# Designing a minibinder for a Pseudomonadota N-acetyltransferase domain-containing protein

The target is an N-acetyltransferase domain-containing protein from Pseudomonadota.

Target sequence: MPLPSLQIRDATEPDIPAIQAIYAHHVLHGTATFEEIPPDEAGMKRRLRTLQEASLPFLVAELDGMVRGYCYANFYHTRSAYRYTLEDTVYLEEGWRGRGLGKALLSALLERCEAGGWRQMVALIGDSTNAGSIGLHRSLGFRQIGILEKVGLKFGQWHDVVMMQKNLGKGSSDTP

Starting binder sequence: NDEYNSPLGRILFRAFRKAVRRAKREGRDDFEEILRDFFDGFGFDFDEAYERYGRRMREIFEEVMRE

Predicted complex (target, then binder):
């Protein structure tokens, strides 16, 4: 246990300002997302409500009473054949990497999704230089399956998307 | 499009019913506005998702509004 006051818990609407601020920083200053205009709090609130209505997890990392990161799972695709496949999202507040928060968040997310009966988790990681996110996912059993080279243009430069994947629960060993 | 027999459709329809009930409590009654917010919450393209699920979602909307 790296930090005795760390709690991973379900997000609630009072968390939305912190969640939005974390994401907005990455939108404006990084390549972990290819979004260029941050959503407002109303948009993040819609995301939280909608995922929870679908019984998908949206979690925060609370350290010393402050939200320092979040994660959630969403449907990978709208086509029905993908119905057991999710995509993860994990973001940490700038300056809070390397302290075990990402691993605590993603590990909890995976446990929740396995308990929910989901069978595959996909991660689409911008950019190929994002060793932190790639290493995090690898440490939790994701395997890299490919790179979409130079598919995003941000800050005047072309960026890759690294694709990673992990079986959840029984994965493809049976049909649900 | 066989949205009535789609397993993902069943999950989405259950979630949408909750979303319409919430919208109704908030005094909202515009089907397209509510549906666009719902699909936006997942990050779905509206036209693609509407083609697959929209007919049943209108039925759900009308059912909830009559309650």
């Amino acid at each position: 246990m790296p930090l005795p006051s760390l709690q991973i818990r379900d997000a609630t609407e009072p968390d939305i300002p912190a969640i939005q601020a974390i994401y907005a920083h990455h939108v404006l200053h990084g390549t972990a997302t290819f979004e260029e205009i941050p959503p407002d709090e109303a948009g993040m609130k819609r995301r939280l409500r909608t995922l929870q209505e679908a019984s998908l997890p949206f979690l925060v990392a609370e350290l010393d009473g402050m939200v320092r990161g979040y994660c959630y799972a969403n449907f990978y695709h709208t086509r029905s054949a993908y119905r057991y496949t999710l995509e993860d999202t994990v973001y940490l507040e700038e300056g809070w990497r390397g302290r075990g928060l990402g691993k605590a968040l993603l590990s909890a997310l995976l446990e929740r999704c396995e308990a929910g009966g989901w069978r595959q988790m996909v991660a689409l990681i911008g950019d190929s230089t994002n060793a932190g996110s790639i290493g995090l996912h690898r440490s939790l059993g994701f395997r890299q399956i490919g790179i979409l080279e130079k598919v995003g243009l941000k800050f005047g430069q072309w960026h890759d998307v690294v694709m990673m994947q992990k079986n959840l629960g029984k994965g493809s060993s049976d049909t649900p | 499009n066989d949205e009535y027999n789609s397993p993902l459709g069943r999950i989405l329809f259950r979630a949408f019913r909750k979303a319409v009930r919430r919208a109704k409590r908030e005094g909202r009654d515009d089907f397209e506005e509510i549906l666009r917010d719902f699909f936006d919450g997942f990050g779905f393209d509206f036209d693609e998702a509407y083609e697959r699920y929209g007919r049943r979602m209108r039925e759900i909307f009308e059912e909830v509004m009559r309650e």

All structures and binding effects described here come from prediction rather than measurement.

## The surface from R46 to W118

The first variant changes the starting binder, our initial reference, with L to Q at position 8 and F to Y at position 42. L8 packs against target F75, T78 and S80, while F42 lies against target T50, L51, A54 and F75 and makes a backbone hydrogen bond to N74. Predicted binding is weaker, and no reliable bound structure emerges. Both substitutions bring polar groups to a largely nonpolar contact, which may be the cost.

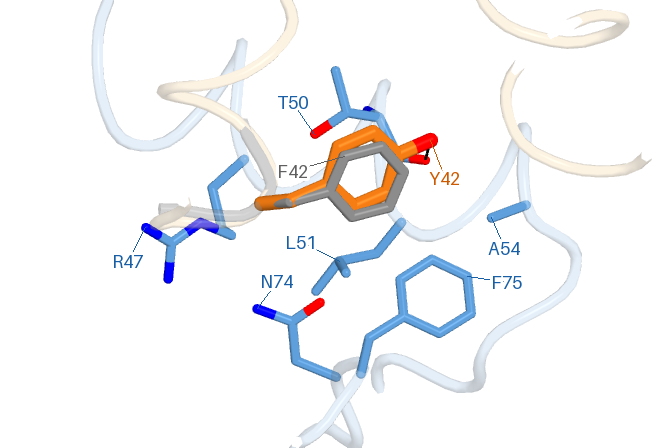
F to Y at position 42 near target T50, L51, A54 and F75, with the old side chain gray, the new one orange and target residues blue. The close-ups each come from a single predicted structure, whose polar contacts are dashed; the text counts only contacts that most of the models share.

Next comes P to K at position 7, where the proline in the binder's first helix touches target R83. The modelled interface improves, and this variant becomes the reference. K7 reaches target Y84 and W118 as well as R83, and binder I11 now meets target A54. The long lysine chain probably covers aromatic surface that proline cannot reach.

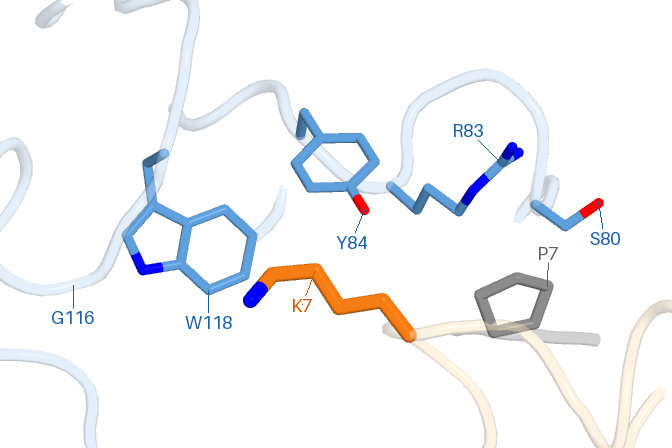
P to K at position 7, beside target R83, Y84 and W118.

Another variant pairs G to D at position 41 with F to L at position 44. The G41 backbone hydrogen-bonds to target R47 and T50, and F44 rests on target F75 and T78. The predicted effect is strongly negative, leaving the binder's placement uncertain. Aspartate may crowd the close backbone approach, or leucine may cover F75 less well.

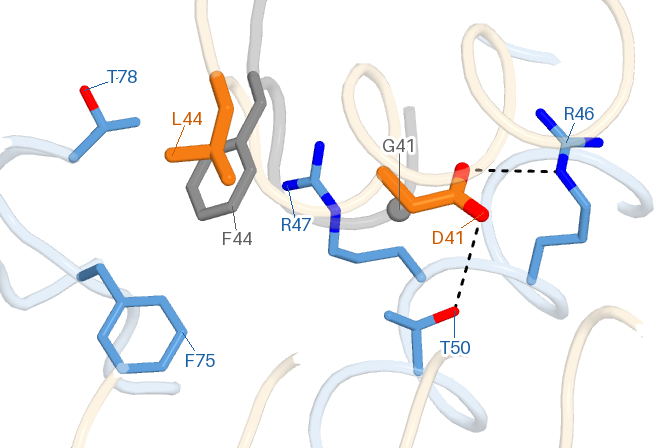
G to D at position 41 and F to L at position 44, with target R47, T50, F75 and T78.

## The F75 patch and the R49–E53 pair

Now take L to R at position 8 with R to I at position 22. In the reference, L8 contacts target F75, T78 and R83; R22 forms a salt bridge with target E53 while lying against the like-charged R49. Predicted binding is much weaker. R8 keeps the packing and adds hydrogen bonds to the backbone of target H77, T78 and R79, but I22 only grazes R49 and E53. Binder K7, K18 and E26 also lose their contacts with target R83, E53 and R49, respectively, so losses along the helix seem to outweigh the new bonds.

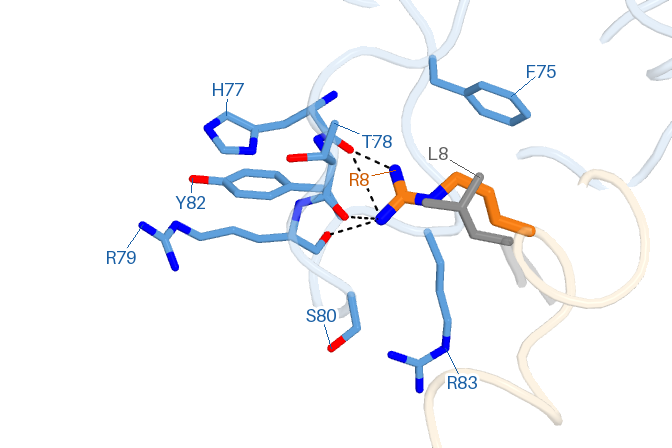
L to R at position 8, near target F75, H77, T78, R79 and R83.

A broader variant combines K to A at position 7, L to Y at position 8, R to G at position 22 and F to M at position 42. The old residues span the site, from target W118 through F75 and T50 to E53. The modelled interface deteriorates sharply, with no dependable docking. Shortening the side chains at 7 and 22 plausibly removes support along the first helix, though no single substitution can be blamed.

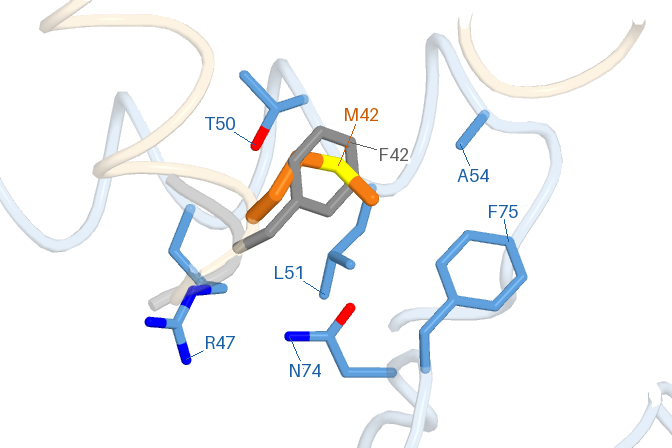
F to M at position 42, among target T50, L51, A54 and F75.

R to M at position 22 is then tried with Y to I at position 53. Binder R22 engages target R49 and E53, and binder Y53 hydrogen-bonds to the backbone of target T78. The pair is predicted to be harmful. M22 just brushes R49 and I53 has no lasting contact, probably because these nonpolar side chains cannot replace the polar interactions.

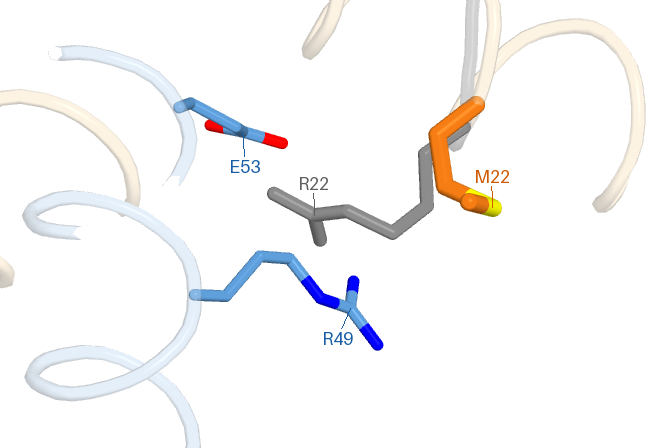
R to M at position 22, opposite target R49 and E53.

## Around T50 and the T78 loop

The next substitutions are A to T at position 19, F to Y at position 42, E to D at position 48 and R to H at position 52. A19 skims target E53, F42 occupies the T50–F75 patch, E48 hydrogen-bonds to target T78, and R52 lies along target T78 and R79. Together their predicted effect is negative. Yet T19 gains a hydrogen bond to E53, Y42 one to the T50 backbone, and D48 a salt bridge to R79. Meanwhile H52 touches only R79, binder A15 leaves target A54, and binder E26 loses target R49. The added polar contacts apparently do not repay these losses.

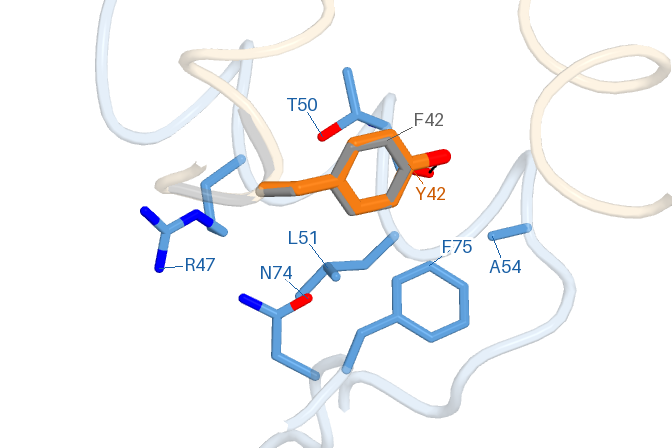
F to Y at position 42, with target T50, L51, A54, N74 and F75.

Another pairing is R to E at position 22 and F to M at position 42, replacing a partner of target R49 and E53 and a ring against target T50 and F75. Predicted binding becomes far weaker, and no bound arrangement can be trusted. Glutamate might be repelled by E53, but methionine may also contribute.

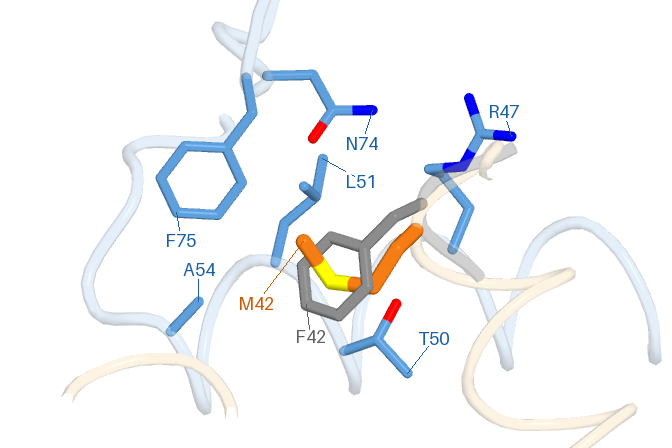
F to M at position 42, facing target T50, A54 and F75.

K to R at position 7 comes with F to L at position 42. K7 lies on target R83, Y84 and W118, and F42 on target T50, L51, A54 and F75. Here predicted binding is stronger, and both substitutions enter the reference. R7 retains the packing and adds hydrogen bonds to the backbone of target R83 and G116, a good use of arginine's branched tip. L42 gives up L51 and A54 but keeps T50, F75 and the backbone bond to N74. Target T50 gains contact with binder F38 and loses its bond to binder G41. Arginine is an appealing explanation, but neither substitution is tested alone.

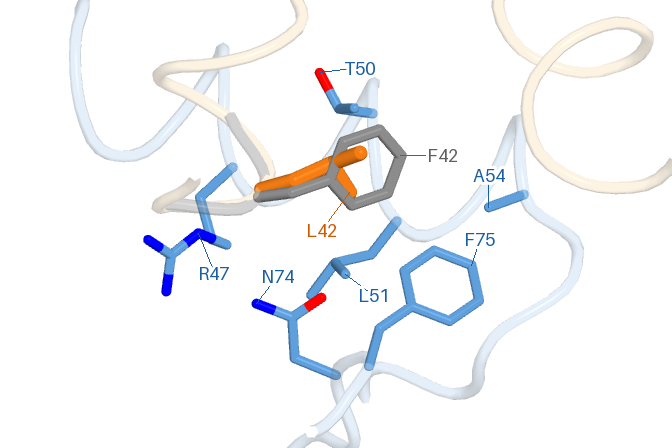
F to L at position 42, near target T50, N74 and F75.

## The periphery and the F75 contact

D to T at position 29 alters a binder loop residue with no persistent target contact. Predicted binding is essentially unchanged, and the reference stays. T29 is equally uninvolved.

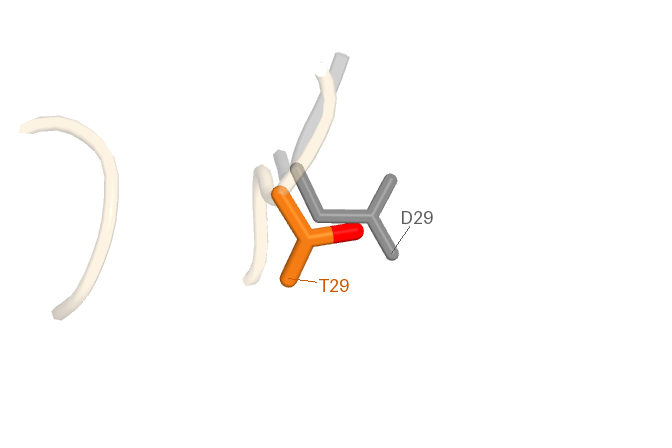
D to T at position 29, with no target residue near enough to draw.

F to Y at position 46, in the binder's third helix, also replaces a residue without a regular target partner. It is predicted to be harmless but offers no gain, so it is not adopted here. The added hydroxyl finds no partner on the target.

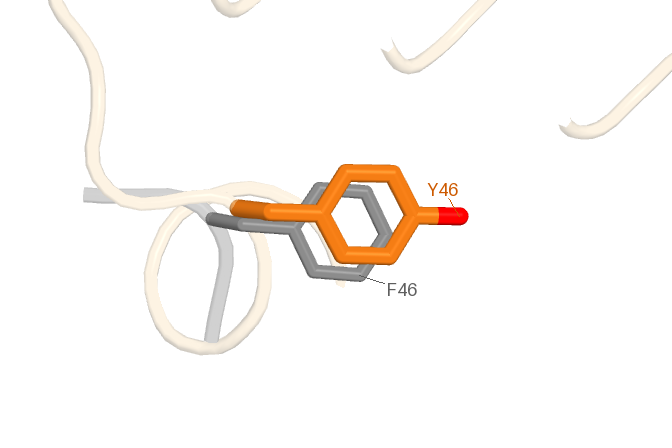
F to Y at position 46, with no target residue in drawing range.

With L to F at position 12, the residue replaced packs against target F75. The modelled interface deteriorates badly. F12 still touches F75, while binder E48 loses its hydrogen bond to target T78. The contacts hardly explain so large an effect; the ring may be too bulky for this spot.

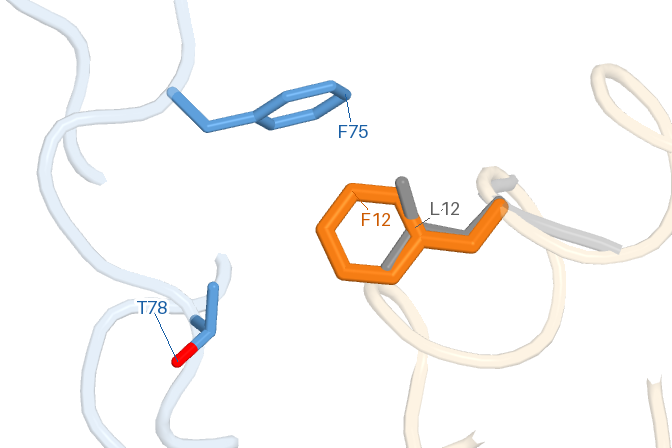
L to F at position 12, beside target F75 and T78.

E to R at position 3 is combined with L to Q at position 42. E3 has only a glancing contact with target R79 and S80, whereas L42 sits against target T50 and F75. The predicted effect is heavily negative, and the complex is no longer modelled with confidence. Burying a polar amide at 42 is a likely cost, and R3 could also repel R79.

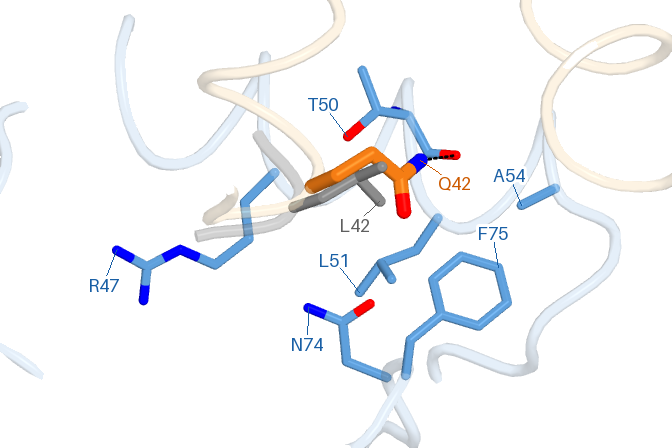
L to Q at position 42, near target T50, N74 and F75.

## The rim of the site and the binder's outer surface

A to Y at position 19 accompanies R to T at position 52. A19 scarcely reaches target E53; R52 now hydrogen-bonds to target T78 and packs along T78 and R79. This combination is predicted to be very harmful. Y19 contacts target T50 and E53, and binder G41 regains its bond to T50, but T52 and binder E48 no longer hold T78. Threonine may be too short to reach that loop, or tyrosine may crowd the helices.

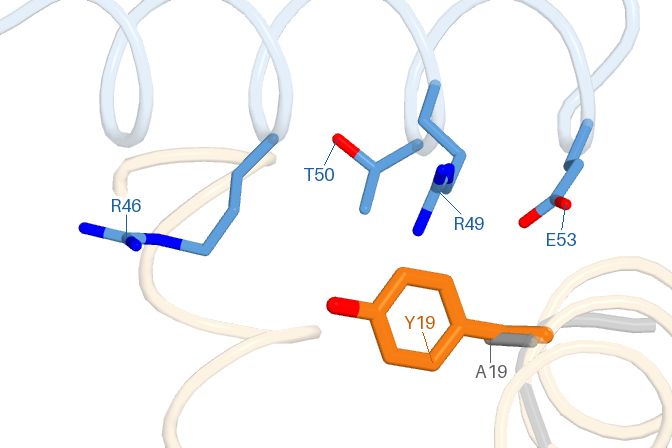
A to Y at position 19, facing target T50 and E53.

R to H at position 22 again replaces the arginine between target R49 and E53. Predicted binding stays about level, and the reference keeps R22. H22 packs against and hydrogen-bonds to R49, although both the bridge to E53 and the one from binder E26 to R49 disappear. Those salt bridges therefore look replaceable, perhaps because histidine stays engaged while easing repulsion with R49.

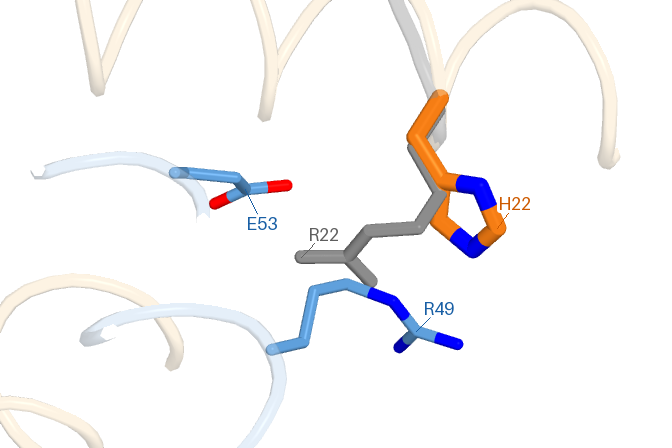
R to H at position 22, with target R49 and E53.

The following variant has D to P at position 2, F to Y at position 46, R to E at position 55 and F to H at position 61. None of these binder residues holds a steady target contact. The predicted effect is positive, and all are carried forward. The new residues make no steady contacts either, so the interface does not explain the gain. Since Y46 alone was neutral, the others, or the combination, may act through the binder's fold or charge.

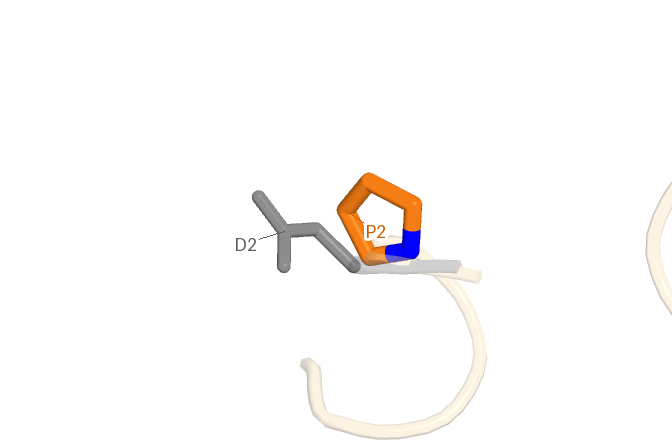
D to P at position 2, with no target residue close enough to show.

I to V at position 11 is paired with E to I at position 26. I11 fits against target A54, F75 and W118, and E26 forms a salt bridge with target R49. Predicted binding is markedly weaker. V11 misses W118, I26 has no stable contact, and binder R7 loses its hydrogen bond to the backbone of target R83. Because the E26 bridge was expendable with H22, the shorter valine is a reasonable suspect, though it is not isolated.

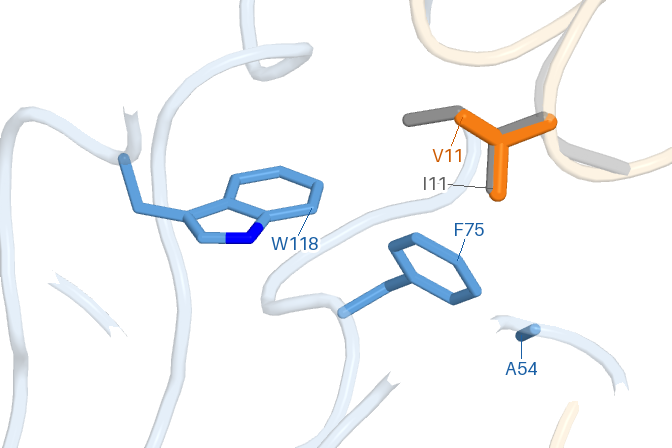
I to V at position 11, near target A54, F75 and W118.

Y to V at position 4 changes a binder loop residue that makes no consistent target contact. The predicted effect is neutral, and the reference stands. V4 also stays clear. Binder E48 loses its hydrogen bond to target T78, suggesting that this bond alone matters little.

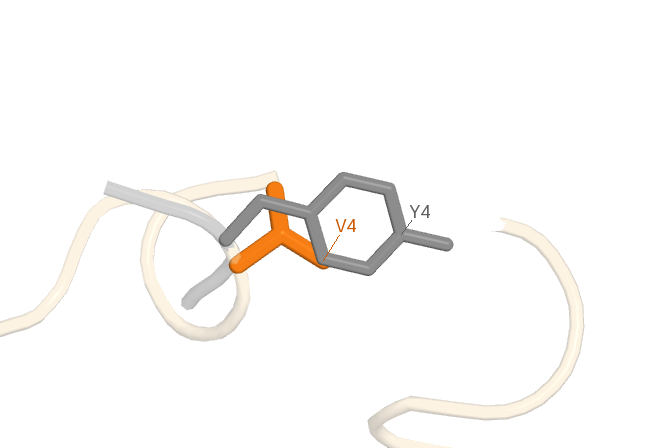
Y to V at position 4, with no target residue near enough to appear.

## What the target asks of a binder

The best design differs from the start by P2, R7, L42, Y46, E55 and H61. Its interface is modelled with confidence, and its predicted binding is much stronger.

Final binder sequence: NPEYNSRLGRILFRAFRKAVRRAKREGRDDFEEILRDFFDGLGFDYDEAYERYGERMREIHEEVMRE

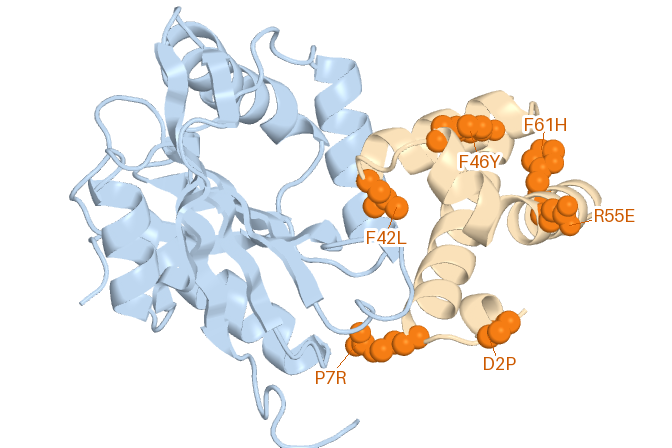
The whole final complex, with the target pale blue, the binder pale orange and side chains that differ from the start as orange spheres.

The predictions favor a closely fitted nonpolar cluster around target F75, built from binder L8, I11, L12, L42 and F44. Position 42 accommodates leucine or phenylalanine, and isoleucine at 11 extends the cluster to target W118. Binder position 7 benefits from a long side chain, lysine or arginine, across target R83, Y84 and W118, with arginine also bonding to the target backbone.

At the rim, the models favor arginine or histidine at binder position 22, facing target R49 and E53. They retain binder G41 close to target R47, D40 paired with target R46, and binder R52 and Y53 on the target's T78 loop, although none of these is tested alone.

The clearest thing to avoid is phenylalanine at 12. With less certainty, because the substitutions come in groups, the predictions also disfavor polar side chains at 8 and 42, a side chain at 41, larger residues at 19 and shorter ones at 11 and 52. Extra hydrogen bonds are not expected to help when the surrounding fit is lost.